The target, a thermonuclease family protein from Oscillatoriales: MLRCTFLLSLLFVAACNAERLPTQRMFVQSINSGSAIDMMSQGQVYRVKLCGVDVAAKQDDRARKLLKKLTELADEEDKALVVVTVRSQGSTITAEVFAPTTNRDEEKSLNSELLAAGLARTSKENCPNQEAYQAIEQDAKERRVGLWGGR

The starting design, a 63-residue minibinder: QRRYRARLLLNILRRVYEAYRRRLQRLRRRGGRRGSRRERRRIKKYFSRILSRFLRRIREYRQ

Modelled complex:
């Protein structure tokens, strides 16, 4: 039975896992913009930019308020957010970011929540969930929320 | 060792499913037209592809 594939599987699994996005737990320091959060990990502050979304200047205040609301529980209870890094350069991280909720079985994607509220557009970045983001954006457009003409 | 837990993706999956359901509901209000049925099939195929990618990401998640 497939014990020979164990060595090939380990190399293959390790390569697949090495290509999977690194995951960190980071604490909110401040909301930097409608699409960026300054976060701390192990004494270092990083600028964490939300992958795959663009927030125009007109939407910045409302997007920052949504990010504050989505991170409020973690900030008040000194809990970390989950940061799935897509790319990093120096102290800047581009990532998918997930915040805890009062439901322990649910975490909210900050990237998708901005799009669902019509406070961001999808960018040309090829983030891991970019196709889902595009579907969520299209739905926000059809619901006419936020920047799409209504509420 | 956890990188992508299934519940990280649940919020995104719920949003995608809501988008799919609302779009089909809008098309049903137009109902009966041949073009509308072809469009429903196209939409189902598109969202099925997205769902398949979600299922692959869940399988790649290690506990």
């Amino acid at each position: 039975m497939l014990r020979c594939t164990f060595l090939l599987s380990l190399l293959f699994v390790a390569a697949c896992n090495a290509e999977r996005l690194p995951t960190q737990r980071m604490f909110v320091q401040s909301i930097n913009s409608g699409s960026a959060i300054d976060m701390m990990s192990q004494g270092q502050v990083y600028r964490v930019k939300l992958c795959g979304v663009d927030v125009a200047a007109k939407q910045d205040d409302r997007a920052r308020k949504l990010l504050k609301k989505l991170t409020e529980l973690a900030d008040e209870e000194d809990k970390a957010l989950v940061v799935v890094t897509v790319r990093s350069q120096g102290s800047t991280i581009t990532a998918e970011v997930f915040a805890p909720t009062t439901n322990r079985d649910e975490e909210k994607s900050l990237n998708s929540e901005l799009l669902a509220a019509g406070l961001a557009r999808t960018s040309k970045e090829n983030c891991p969930n970019q196709e889902a983001y595009q579907a969520i954006e299209q739905d926000a457009k059809e619901r006419r929320v936020g920047l799409w003409g209504g509420r | 060792q956890r990188r992508y837990r299934a519940r990280l993706l649940l919020n995104i999956l719920r949003r995608v499913y809501e988008a799919y359901r609302r779009r089909l509901q809008r098309l049903r209000r137009r109902g009966g037209r041949r073009g509308s049925r072809r469009e429903r099939r196209r939409i189902k195929k598109y969202f099925s592809r997205i769902l398949s990618r979600f299922l692959r990401r869940i399988r790649e998640y290690r506990q």

The binder's first helix ran from the target's strands around Val82 and Phe98, past Ile136, to the acidic Asp139 and Glu142. Its second helix lay against the target from Pro128 to Ala135. All structures and effects described here are computed predictions, plausible but unverified. Each candidate was made from, and compared with, the template, meaning the best design so far.

## Candidate 1

With Tyr4 to Arg and Arg49 to Lys, the binder was predicted to grip about as well as the template. Arg4 gained a salt bridge to target Glu107, while Lys49 lost one to target Glu131, so the changes may have cancelled. Neither was kept.

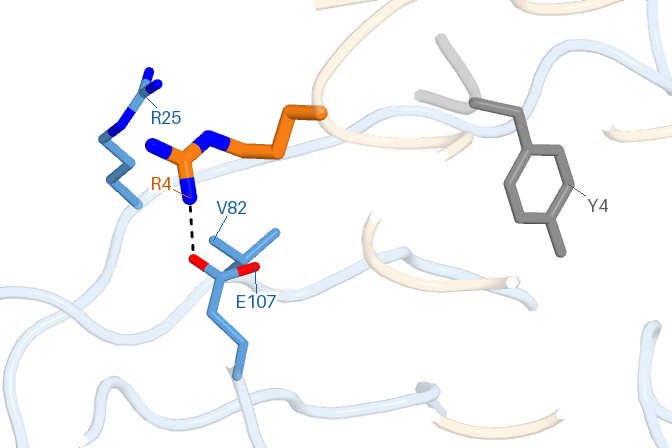
Tyr4 to Arg near target Arg25, Val82 and Glu107, with the old side chain gray, the new orange and target residues blue. These views use one predicted model apiece and draw its polar contacts as dashes; a bond that most other predictions lack is treated as absent in the text.

## Candidate 2

In the variant with Leu10 to Lys, Arg23 to His and Phe47 to Arg, the modelled interaction was weakened. The shorter, mostly neutral His23 lost the salt bridge to target Glu142, and Arg47 gave up the ring's packing against target Ala135.

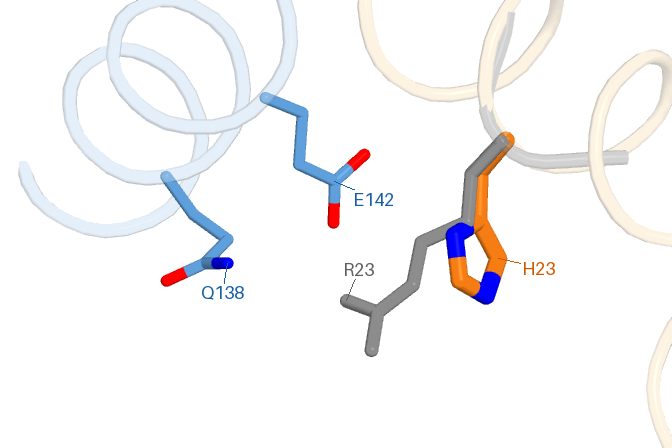
Arg23 to His near target Gln138 and Glu142.

## Candidate 3

Arg5 to Gln and Arg15 to Tyr gave a binder predicted to be far tighter. Gln5 gained a hydrogen bond to target Thr23. Tyr15 replaced a salt bridge to target Glu113 with hydrogen bonds to that residue and the Ser109 backbone, laying its ring against Ser112 and Ile136. Either substitution could explain the gain, and both entered the template.

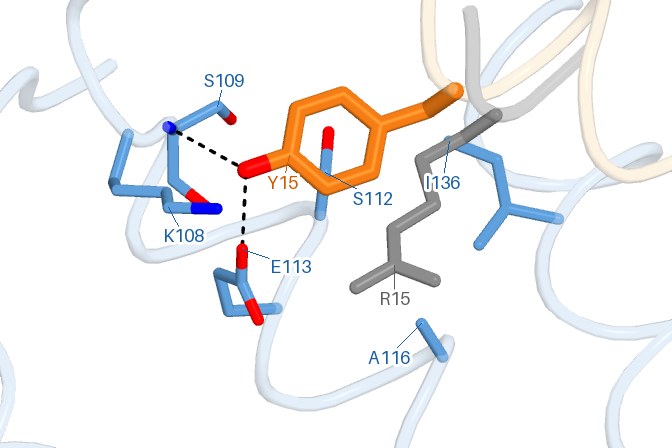
Arg15 to Tyr near target Ser109, Ser112, Glu113 and Ile136.

## Candidate 4

The binder was changed by Arg22 to Asp, Arg23 to Glu and Arg53 to Ile. Severe impairment was predicted, and the complex could not be modelled reliably. The arginines had paired with target Asp139, Glu142 and Glu131, so the two new acids probably turned attraction into repulsion.

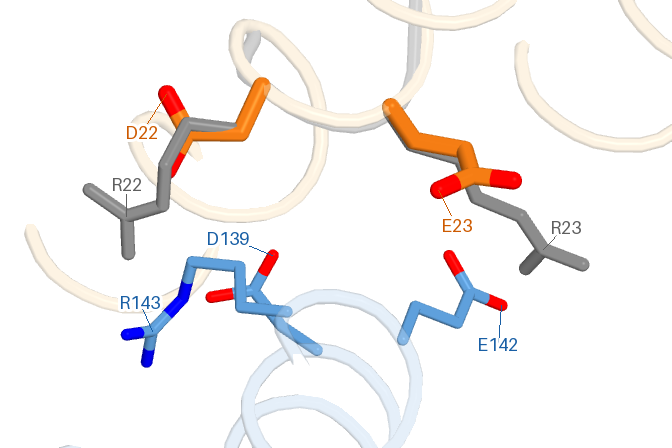
Arg22 to Asp and Arg23 to Glu, laid onto the template's pose, near target Asp139, Glu142 and Arg143.

## Candidate 5

The variant with Arg14 to Tyr, Tyr15 to Phe and Arg49 to Ile seemed a far weaker binder when modelled. Phe15 still packed but lost the hydrogen bonds to target Ser109 and Glu113, while the other two positions lost only glancing contacts. The missing hydroxyl was not isolated as the cause.

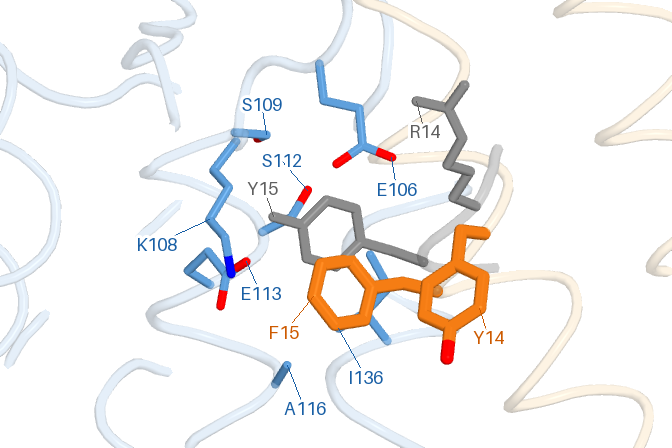
Tyr15 to Phe and Arg14 to Tyr near target Glu106, Ser109 and Glu113.

## Candidate 6

With Tyr4 to Arg, Ile43 to Leu and Phe47 to Tyr, the predicted grip improved, and this became the template. Unlike Phe47 in the preceding template, Tyr47 packed against target Ala135 and hydrogen-bonded to its backbone, a plausible benefit of the hydroxyl. Arg4 stayed against target Val82, and Leu43 made no lasting contact.

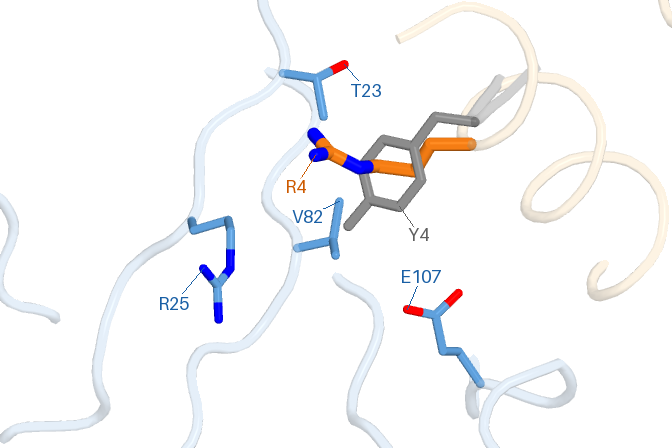
Tyr4 to Arg near target Thr23, Arg25, Val82 and Glu107.

## Candidate 7

In the variant with Arg2 to Met and Arg57 to His, the computed interaction was greatly weakened. Met2 removed a likely repulsion from target Arg20, so suspicion fell on the shorter His57, which lost the hydrogen bond to target Asn129.

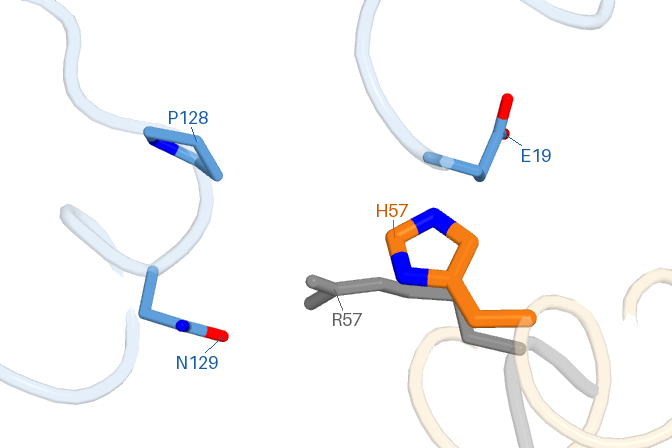
Arg57 to His near target Pro128 and Asn129.

## Candidate 8

Leu8 to Trp, Phe54 to Leu and Arg57 to Phe gave a binder expected to be far looser. Trp8 extended its packing from target Phe98 to Val82 and Val84, but Leu54 packed less, and binder positions 5, 11, 15 and 57 lost hydrogen bonds. Added bulk apparently did not compensate.

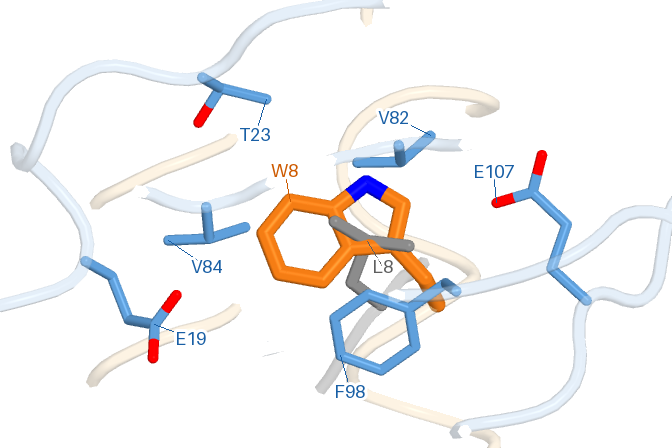
Leu8 to Trp near target Val82, Val84 and Phe98.

## Candidate 9

The substitutions were Tyr15 to Leu, Arg22 to Ser and Tyr46 to Glu. No net effect on binding was predicted. Leu15 lost tyrosine's hydrogen bonds but still packed against target Ser112 and Ile136. Ser22 held target Asp139 by a hydrogen bond instead of a salt bridge, while Glu46 only grazed target Ala135.

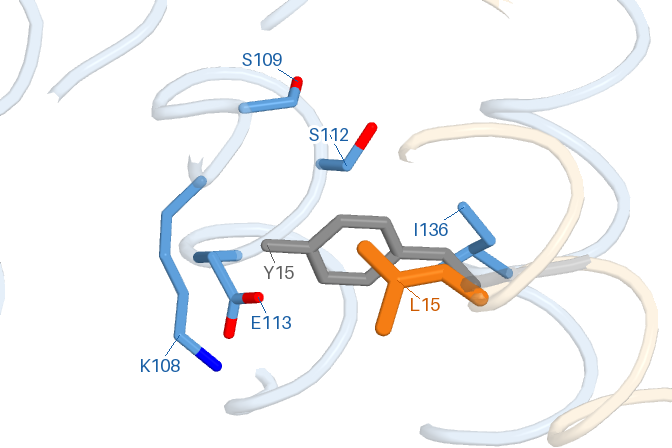
Tyr15 to Leu near target Ser112, Glu113 and Ile136.

## Candidate 10

Modelled with the target, the variant with Arg22 to Phe and Arg26 to Ala appeared much weaker. Both positions lost their salt bridges to the target's Asp139 and Glu142 patch. Phe22 rested against target Glu142 and Arg143, probably a poor exchange on so charged a surface.

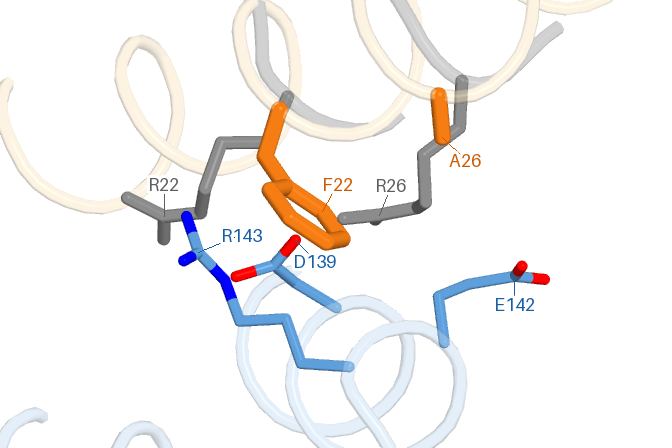
Arg22 to Phe and Arg26 to Ala near target Asp139, Glu142 and Arg143.

## Candidate 11

With Tyr15 to Ala, Arg22 to Ser and Arg53 to Asn, the predicted grip was about the same. Ala15 touched only target Ile136, Asn53 lost the salt bridge to target Glu131, and Ser22 again bonded to target Asp139. The contacts did not explain this tolerance, particularly beside candidate 5.

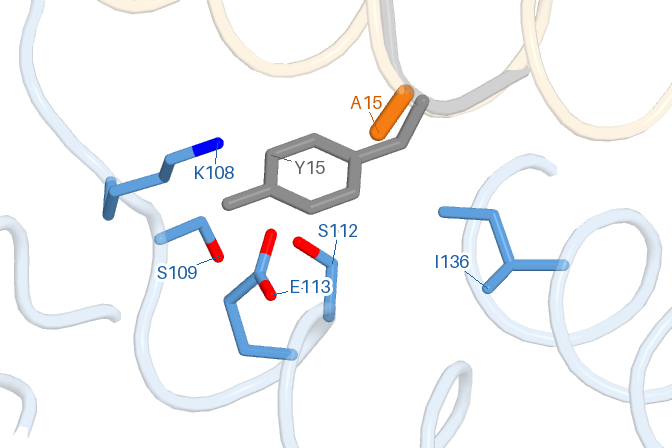
Tyr15 to Ala near target Ser109, Glu113 and Ile136.

## Candidate 12

In the variant with Val16 to Phe and Arg26 to Asp, the modelled interaction was sharply weakened. Asp26 put a negative charge beside target Glu142, formerly a salt-bridge partner. The bulkier Phe16 shifted from target Ile136 toward Ala135, perhaps displacing binder Tyr46, which lost its contact there.

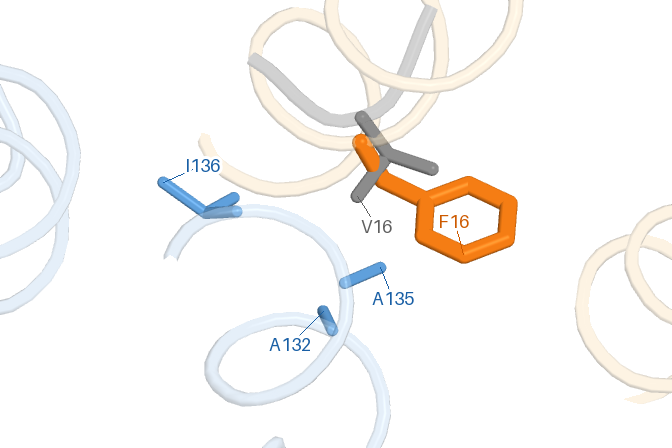
Val16 to Phe near target Ala132, Ala135 and Ile136.

## Candidate 13

Gly31 to Tyr and Phe54 to Ile gave a binder predicted to be tighter, and it became the template. The contacts offered no reason: Tyr31 had no stable target partner, and Ile54 lost most of the packing against target Asn129 and Ala132. Replacing a flexible glycine may have steadied the first helix.

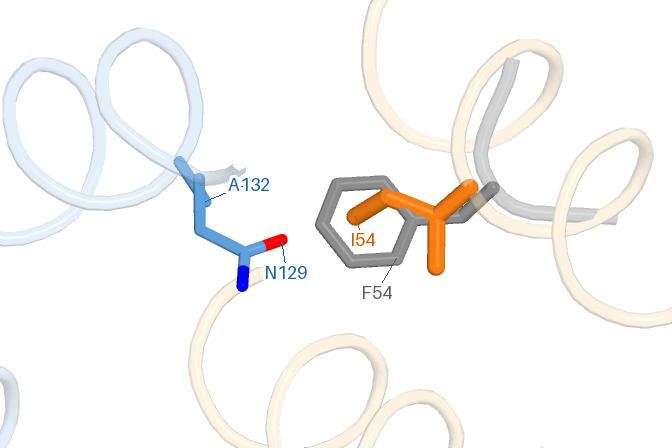
Phe54 to Ile near target Asn129 and Ala132.

## Candidate 14

The binder was changed by Tyr15 to Glu and Tyr47 to Glu. A large loss of predicted binding followed. Glu15 hydrogen-bonded to target Ser112 but sat near Glu113, probably repelling it, while Glu47 lost both the packing and the hydrogen bond at target Ala135.

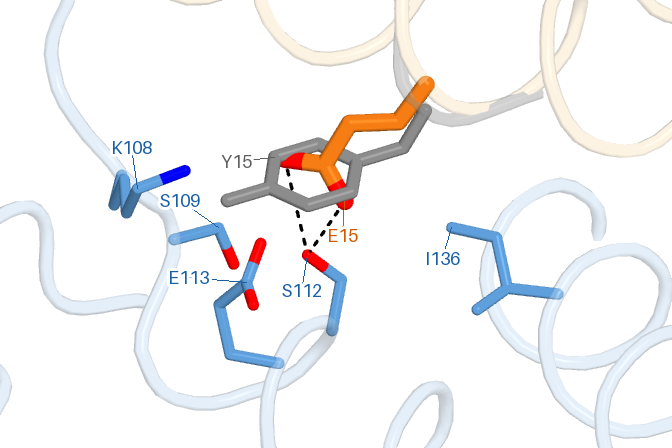
Tyr15 to Glu near target Ser112, Glu113 and Ile136.

## Candidate 15

The variant with Asn11 to Gln and Arg23 to Ser seemed no different as a binder when modelled. Gln11 kept a hydrogen bond to the target backbone at Glu107 and added one at Asp105. Ser23 traded the salt bridge to target Glu142 for a hydrogen bond, apparently an adequate substitute.

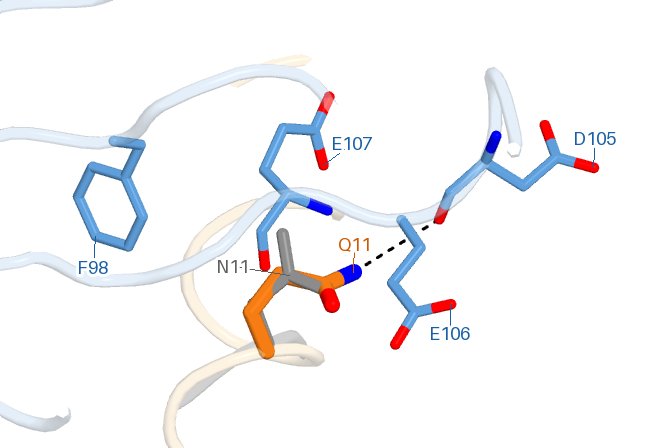
Asn11 to Gln near target Asp105, Glu106 and Glu107.

## Candidate 16

With Arg22 to Pro and Arg49 to Trp, the predicted grip was far worse, and no dependable placement emerged. The arginines had formed salt bridges to target Asp139 and Glu131. Since each had been replaced before without net cost, helix distortion by proline or crowding by tryptophan seemed likelier than lost charge alone.

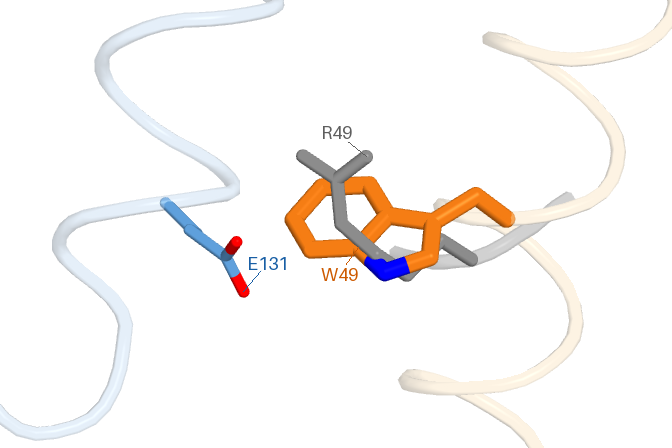
Arg49 to Trp, laid onto the template's pose, near target Glu131.

## Candidate 17

In the variant with Arg4 to Glu, Arg23 to Thr and Arg26 to His, the computed interaction was preserved. Glu4 turned a like-charge approach to target Arg25 into a salt bridge. Thr23 lost the bridge to target Glu142 but hydrogen-bonded to Asp139, and His26 bonded to the Glu142 backbone, plausibly an even trade.

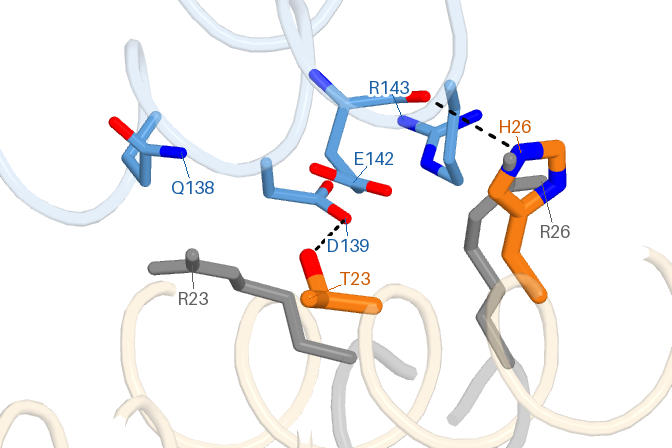
Arg23 to Thr and Arg26 to His near target Asp139, Glu142 and Arg143.

## Candidate 18

Leu9 to Ala and Arg49 to Lys gave a binder predicted to be on par with the template. Leu9 had only brushed target Asn129. Lys49 again lost the salt bridge to target Glu131, suggesting that this pairing contributed little.

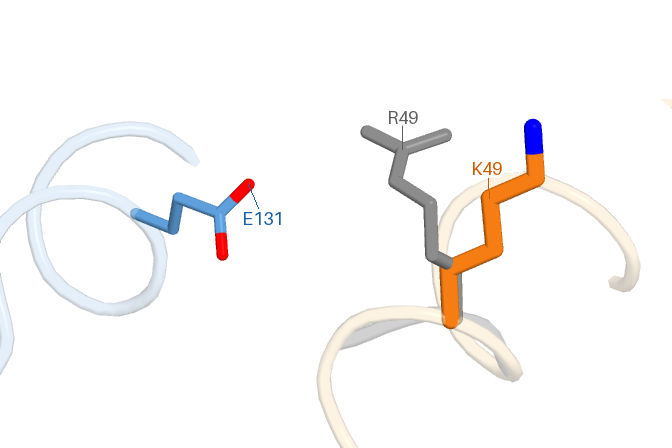
Arg49 to Lys near target Glu131.

## Candidate 19

The substitutions were Gln5 to Trp, Arg23 to Leu and Arg57 to Gln. Predicted binding was impaired. Trp5 exchanged a hydrogen bond to the target's Leu21 backbone for packing against Val84 and Pro128. Leu23 kept its packing but lost the salt bridge to target Glu142, and Gln57 lost the hydrogen bonds to target Pro128 and Asn129.

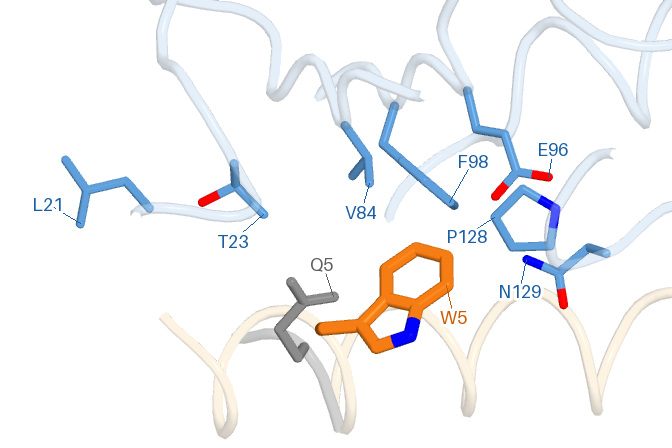
Gln5 to Trp near target Leu21, Thr23, Val84 and Pro128.

## What the predictions favored

The best design was candidate 13, predicted to bind far better than the start: QRRRQARLLLNILRYVYEAYRRRLQRLRRRYGRRGSRRERRRLKKYYSRILSRILRRIREYRQ

It carried Gln5 and Tyr15 from candidate 3, Arg4, Leu43 and Tyr47 from candidate 6, and its own Tyr31 and Ile54.

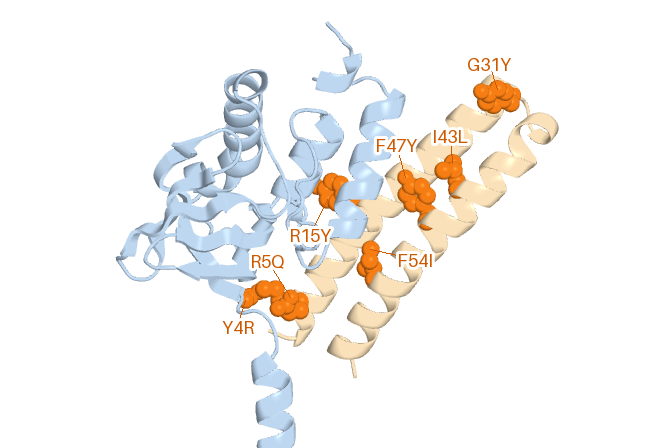
The final complex, with the target pale blue, the binder pale orange and substituted side chains as orange spheres.

Because substitutions always came in groups, individual preferences remained inferences. On the first helix, the predictions favored moderate hydrophobic side chains, with Leu8 and Ile12 against target Phe98 and Val16 against target Ala132. Tyr15 combined packing with hydrogen bonds, although leucine and alanine were tolerated alongside Ser22. Facing target Asp139 and Glu142, binder positions 22, 23 and 26 suited arginine or a polar residue that kept a hydrogen bond.

On the second helix, the predictions favored Tyr47 against target Ala135 and Arg57 at the target's Pro128 and Asn129 loop. Every candidate replacing Arg57 fared worse, whereas either salt bridge to target Glu131 could be spared. The predictions argued against acids at binder positions 15, 22, 23 and 26, charged residues at 47, large rings at 8 and 16, and phenylalanine or proline at 22.